# A nanobody against an archaeal acyltransferase

The target is an acyltransferase from a Candidatus Bathyarchaeota archaeon.

Target sequence: MSISKVLIRFLAMYAPSQNVRVAMYRKAGVKIGRPLVFGSHIFIDVTSPALKRYGVTIEDDVILAGYIYILTHSNILYGIKEGEDGPVIIKRGARIGINVTILPGVIIGENAVIGAGSVVTKDIPDNCIAAGVPARVIGRHNFKANDIHHWLYGSKSVKVKG

Starting nanobody, numbered sequentially along the chain: QVQLQESGGGLVQAGGSLRLSCAVSGIDVRDAKTYWYRQAPGKQRELVAIIGKKGFIWYADSAKGRFTISRDNTKNTVYLQMDNLKPEDTAVYYCNAKYGSDSYWGQGTQVTVSS

In silico complex, binder last:
């Protein structure tokens, strides 16, 4: 692994600027749109051949809180067996809490919300809330990421039923 | 024994259409996540489309608006309808089914788009 690839990976995880972290992951081959939040300590293994084979796509308006692991391969159970590899797609407006692990082959649906500390082993449908180890759908919502951004920074209170 | 067999490839003029089929045996296609990949000579394999167990669908930017993935559960078959084909769509197309922790690949079908 070249010295420049090591530096790119380091800056992608740890640089203080969100813009720098996003730029470094793009340079490393991750398809990233325009996130609302791209936290620090987000791990994507950009040195793995699995990234090039399967890819990672992070669409616009996502909120990634940080300390998130996005995996395109897993060799723990099966060694180099290709069956554990797969693409990861985080669709527009998805919101992912701190300390979340996303396993290979997972699609996080539009506006899906993933609770902190979760391990996502299966696709999460659009507009769902999922949490746990392994993550399970625990609810649905219709709030968009732009709406939750306004909610966090000065939007009007949301009336909660029940 | 799980087997995937692609078919429907061939030679087509630019602007034409083809429908690829991935016939699946040994597992129920409803319980698998199915991917279409393509690989042109001298290029890296490229993900084209995904259909998930619960009907999630995703397309690569190169395929959006031109390709349609679908599934016929009674025939245990996944399709890729390819419209408005371009010479850059020329490749071997592979289906891949992920069932639990297992991954199964077809042998591929050649699509050639002439200008």

All structures and effects described here are computed from a structural model, and however plausible, none has been measured.

## 1. K33G and S101R

The nanobody's K33, in CDR1, hydrogen-bonds to the backbone of target G105, lies against I107 and forms a salt bridge with D123. Its S101, in CDR3, rests on target Y78. The mutant's affinity is estimated to be lower than that of the starting design, which remains the incumbent. No reliable binding mode emerges. Glycine cannot supply lysine's contacts, though the bulky arginine may also contribute.

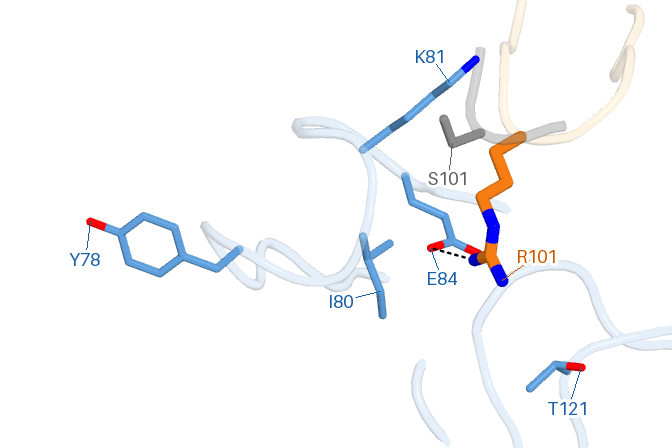
S101R near target Y78, K81 and E84, with the old side chain gray, the new one orange and target residues blue. These views use one predicted model apiece and draw its polar contacts as dashes; the text follows the consensus of the predictions, so the two can differ.

## 2. K33V, F56L, S101T and S103N

Alongside K33 and S101, this mutant alters CDR2's F56, which grazes target I107, and CDR3's S103, which brushes target E82 and G83. It is predicted to bind worse than the incumbent. Its placement is uncertain. Valine lacks lysine's reach and charge, a plausible but unisolated cause.

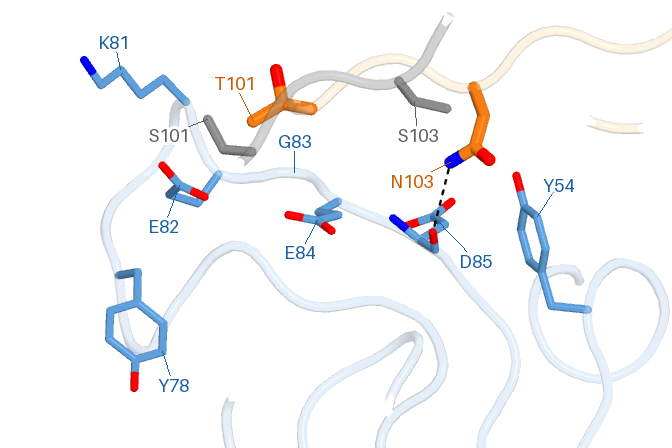
S101T and S103N near target Y78, E82 and G83.

## 3. F56L and D102N

F56 has only its marginal contact with target I107, while CDR3's D102 forms a salt bridge with target K81. The change is predicted to help binding greatly, and the mutant becomes the incumbent.

L56 settles against target I107 and D123, and the backbone of binder I57 gains a hydrogen bond to target K91. N102 has no lasting contact, and framework Y37 leaves target Y54. Leucine may fit where the rigid ring could not, but the two mutations share the credit.

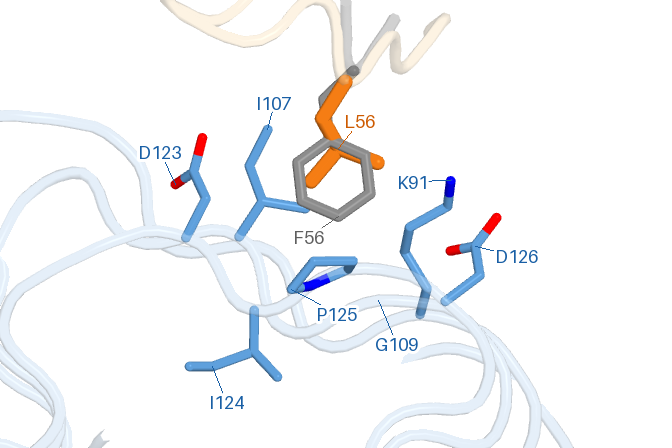
F56L beside target K91, I107 and D123.

## 4. L56I and K98F

L56 lies against target I107 and D123, and CDR3's K98 hydrogen-bonds to the backbone of target D85. The pair is predicted to be unfavorable for binding and is dropped. I56 keeps leucine's partners, but binder W58 loses contact with target K91. F98 leans on target E84 and D85 without a hydrogen bond, and this acidic loop probably suits an amine better than a ring.

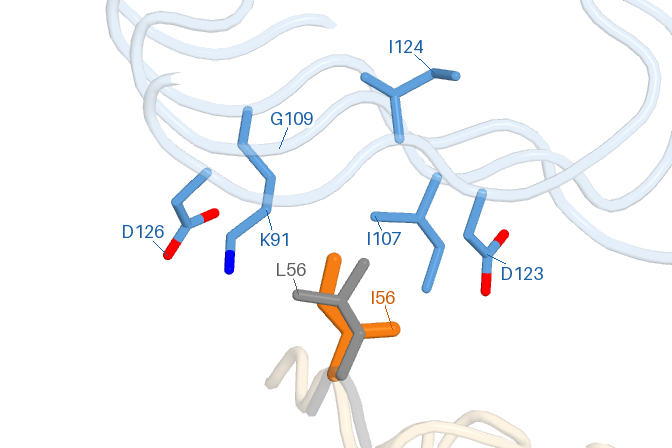
L56I beside target I107 and D123.

## 5. T34V and W58F

CDR1's T34 has no persistent target contact. CDR2's W58 covers target T57, I89 and K91 and hydrogen-bonds to E59. The mutant's affinity is estimated to be close to that of the incumbent, which stays. V34 remains out of contact, and F58 retains target T57 and I89. The smaller ring seems sufficient, and the indole's hydrogen bond dispensable.

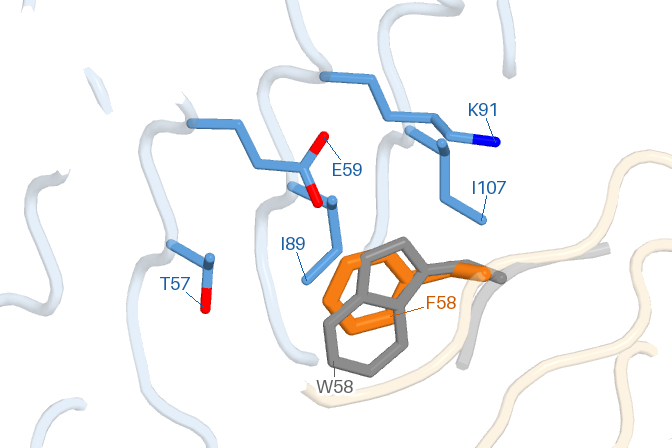
W58F near target T57, E59, I89 and K91.

## 6. K33R, Y35F, G52R and L56D

K33 engages target G105, I107 and D123, and Y35 rests on target P87. In CDR2, G52 skims target D123, while L56 meets both I107 and D123. The mutant is predicted to bind much worse and is discarded. The model cannot place it with confidence. Aspartate would put a negative charge beside target D123, and the arginines may crowd the site.

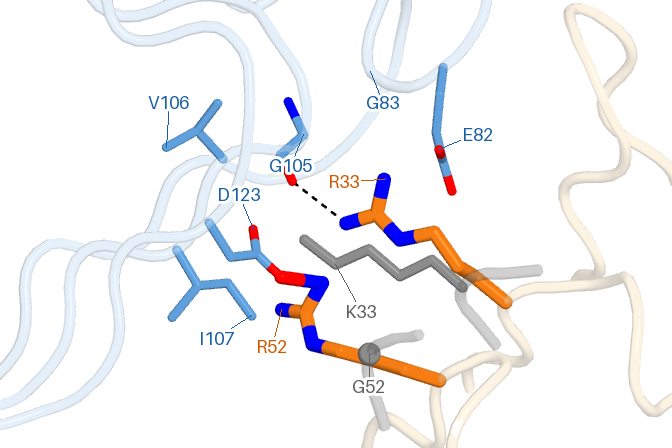
K33R and G52R near target G105, I107 and D123.

## 7. L56G, I57L, W58I and S101H

Binder residues 56 to 58 together contact target I107, D123, K91, T57, E59 and I89, while S101 now only brushes target G83 and E84. The change is expected to hurt binding severely, so the incumbent stands. No dependable complex results, plausibly because removing the leucine and the aromatic ring strips CDR2 of much of its nonpolar surface.

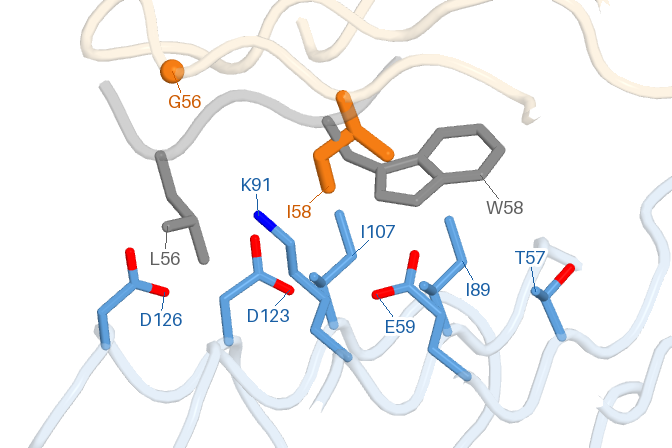
W58I and L56G near target I89, K91 and I107.

## 8. D28I and K98M

CDR1's D28 makes no steady target contact, whereas K98 donates its hydrogen bond to the backbone of target D85. The pair is computed to be unfavorable for binding and is not kept. I28 stays clear of the target, and M98 touches target D85 without the bond. As with phenylalanine, the missing amine is the likely cost.

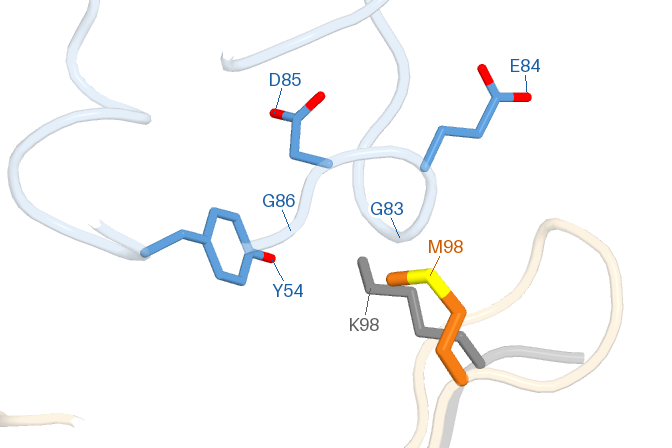
K98M near target E84, D85 and G86.

## 9. I50V, G52Q, L56F and I57L

CDR2's I50 sits on target I89 and I107. G52 and L56 border target D123, L56 also meets I107, and the I57 backbone bonds to target K91. The mutant's affinity is estimated to be far below that of the incumbent, which is retained.

The nanobody shifts. V50 scarcely reaches its partners, F56 and L57 disengage, and Q52 contacts target I107 as K33 leaves it. New hydrogen bonds from framework Y37 and Q44 to the backbones of target Y54 and G29 apparently cannot make up for the loosened CDR2.

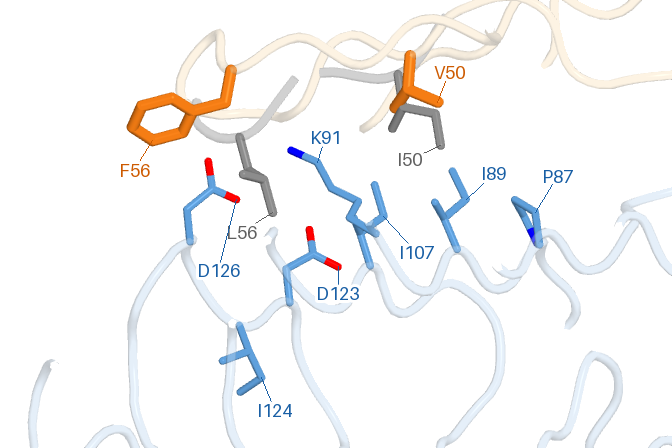
L56F and I50V near target I89, I107 and D123.

## 10. K33S and W58F

K33 holds target G105, I107 and D123, and W58 spans target T57, E59, I89 and K91. The mutant is predicted to bind far worse and is set aside, with no credible binding mode. Because W58F was tolerated in mutant 5, suspicion falls on K33S: serine is uncharged and probably too short to reach lysine's partners.

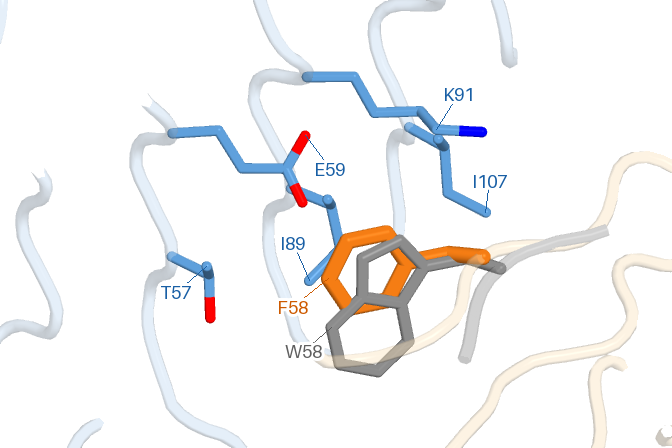
W58F near target T57, E59 and I89.

## 11. G52S, K54I, W58F and S101G

G52 skims target D123, CDR2's K54 has no stable partner, W58 covers the strands bearing target T57 and I89, and S101 brushes target G83 and E84. The change is predicted to help binding, and all four mutations pass into the new incumbent.

I54 lies against target D123 and P125, while L56 releases D123. G101 makes a backbone-to-backbone hydrogen bond with target G83. S52 stays marginal, and F58 keeps target T57 and I89. The added nonpolar contact and glycine's backbone freedom are both plausible sources of the gain.

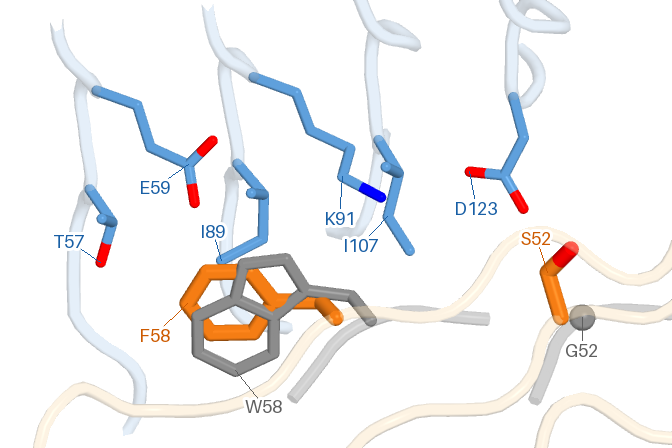
W58F and G52S near target T57, I89 and D123.

## 12. I50E, I57W, G101T and N102K

I50 rests on target I89 and I107, the backbones of I57 and G101 bond to target K91 and G83 respectively, and N102 grazes that G83. The combination is predicted to be strongly unfavorable for binding and is rejected. Its position on the target is unresolved. Burying glutamate against isoleucines should be costly, and threonine may restrict the loop at 101.

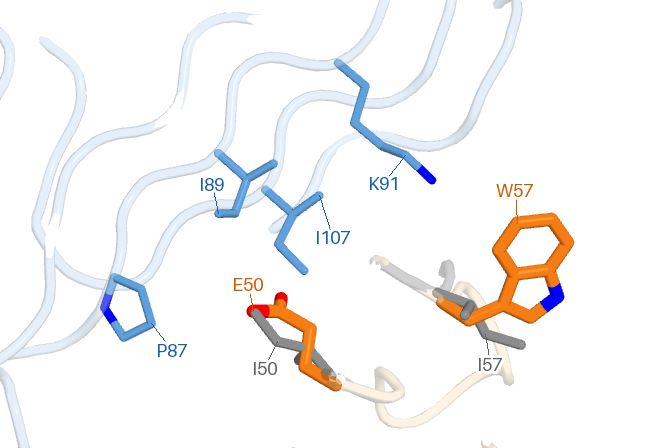
I50E and I57W, overlaid on the incumbent's pose, near target I89, K91 and I107.

## 13. I50P and F58Y

I50 contacts target I89 and I107, and F58 contacts target T57 and I89. The mutant's affinity is estimated to be much lower than that of the incumbent, which stays. Both positions keep their partners and Y58 adds target E59, although framework K64 loses its salt bridge to that glutamate. These contacts hardly explain so large a loss, but proline may strain the nanobody's strand.

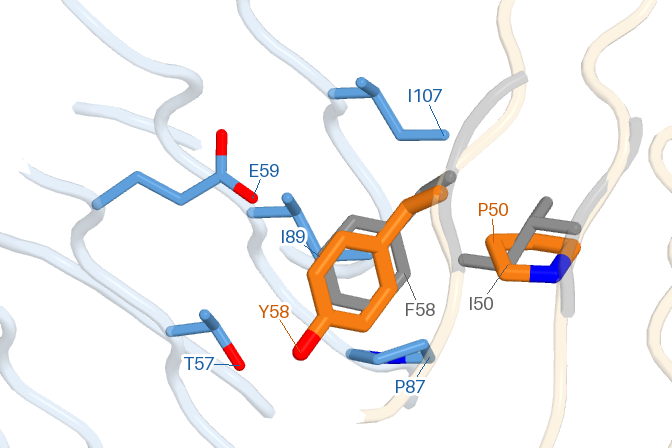
F58Y and I50P near target E59, I89 and I107.

## 14. D28A, I57L, F58Y and N102G

D28 has no lasting contact, I57 bonds through its backbone to target K91, F58 meets target T57 and I89, and N102 grazes target G83. The mutant is predicted to bind about as well as the incumbent and does not replace it. L57 preserves the backbone bond, Y58 keeps only target I89, and A28 and G102 remain peripheral. Tyrosine's tolerance here points to proline as the main liability in mutant 13.

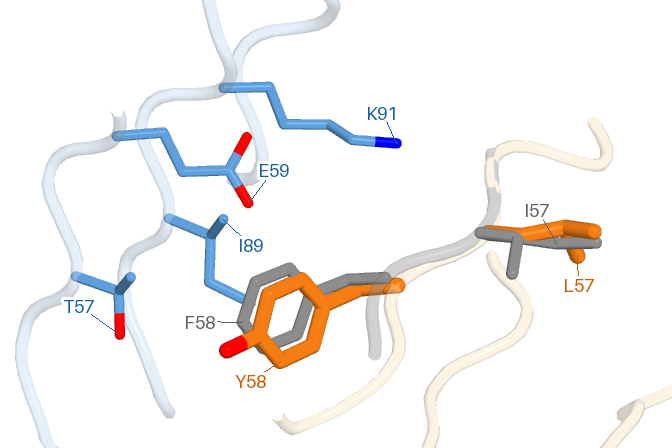
F58Y and I57L near target T57, I89 and K91.

## 15. I50G and N102D

I50 bridges target I89 and I107, while N102 lies at the edge of target G83. The change is expected to hurt binding greatly and is not adopted. G50 touches nothing steadily, K33 loses target I107, and Y37 returns to target Y54. D102 stays marginal. An unfilled hydrophobic patch is the likeliest cause, though the restored charge may also matter.

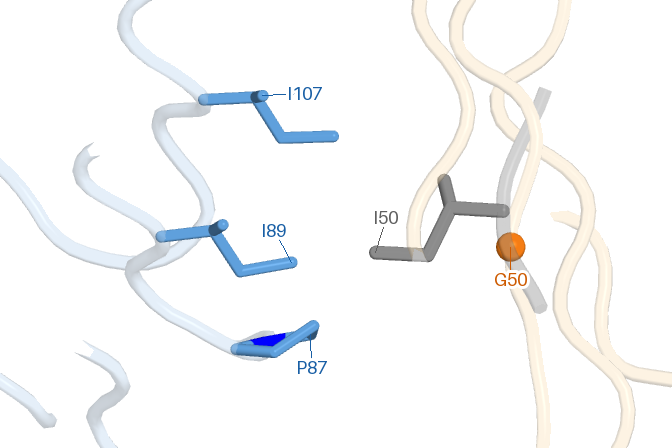
I50G near target P87, I89 and I107.

## 16. Y35F and S103P

Y35 lies against target P87, and S103 lightly touches target G83. The pair is predicted to be unfavorable for binding, leaving the incumbent in place. F35 keeps its contact, and P103 loses its slight one. The contacts reveal little here, and either the missing hydroxyl or a stiffer CDR3 could be responsible.

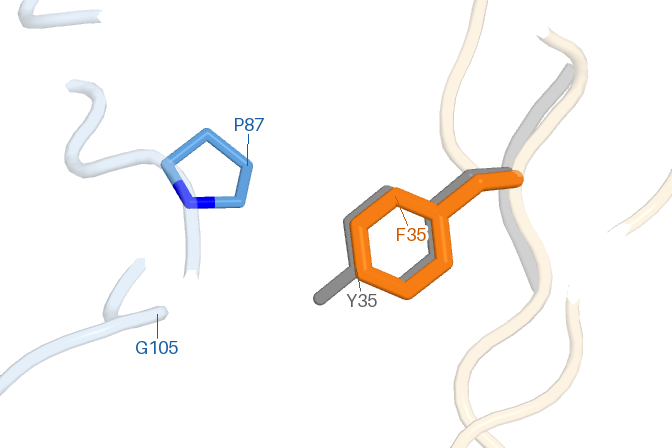
Y35F near target P87 and G105.

## The final design

Mutant 11 is the best overall, carrying G52S, K54I, F56L, W58F, S101G and D102N. It is predicted to bind far better than the starting nanobody, with moderate confidence in the modelled interface.

Final sequence: QVQLQESGGGLVQAGGSLRLSCAVSGIDVRDAKTYWYRQAPGKQRELVAIISKIGLIFYADSAKGRFTISRDNTKNTVYLQMDNLKPEDTAVYYCNAKYGGNSYWGQGTQVTVSS

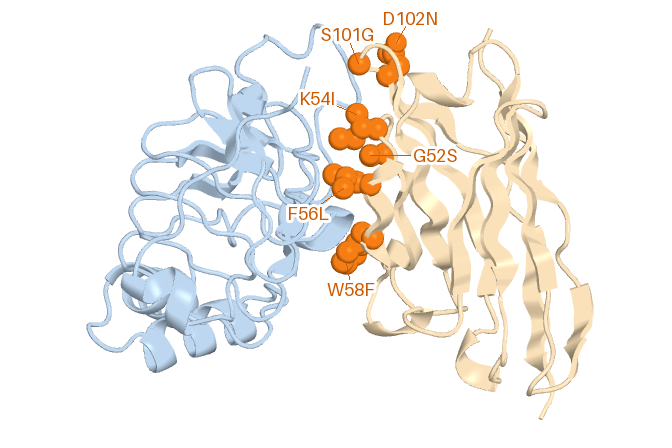
The final complex, with the target pale blue, the nanobody pale orange and side chains that differ from the start as orange spheres.

## What the target wants

The predictions favor a hydrophobic center supplied largely by CDR2. Binder I50 covers target I89 and I107, L56 meets target I107, G109 and P125, and I54 extends the contact across target D123 and P125. Position 58 suits an aromatic ring over target I89, whether phenylalanine, tryptophan or tyrosine. Binder Y35 and framework L47 rest against target P87.

Around this center they favor well-placed lysines: K33 for target G105, I107 and D123, K98 for the backbone of target D85, and K64, untested by mutation, for target E59. Backbone hydrogen bonds run from binder I57 to target K91 and from binder G101 to target G83. Positions 28 and 34 appear permissive, and the starting salt bridge at 102 appears unnecessary.

The predictions argue against replacing K33, removing the amine at 98, putting a smaller, charged or proline residue at 50, and using glycine, aspartate or phenylalanine at 56. Every mutant carried several mutations, so these individual preferences remain inferences.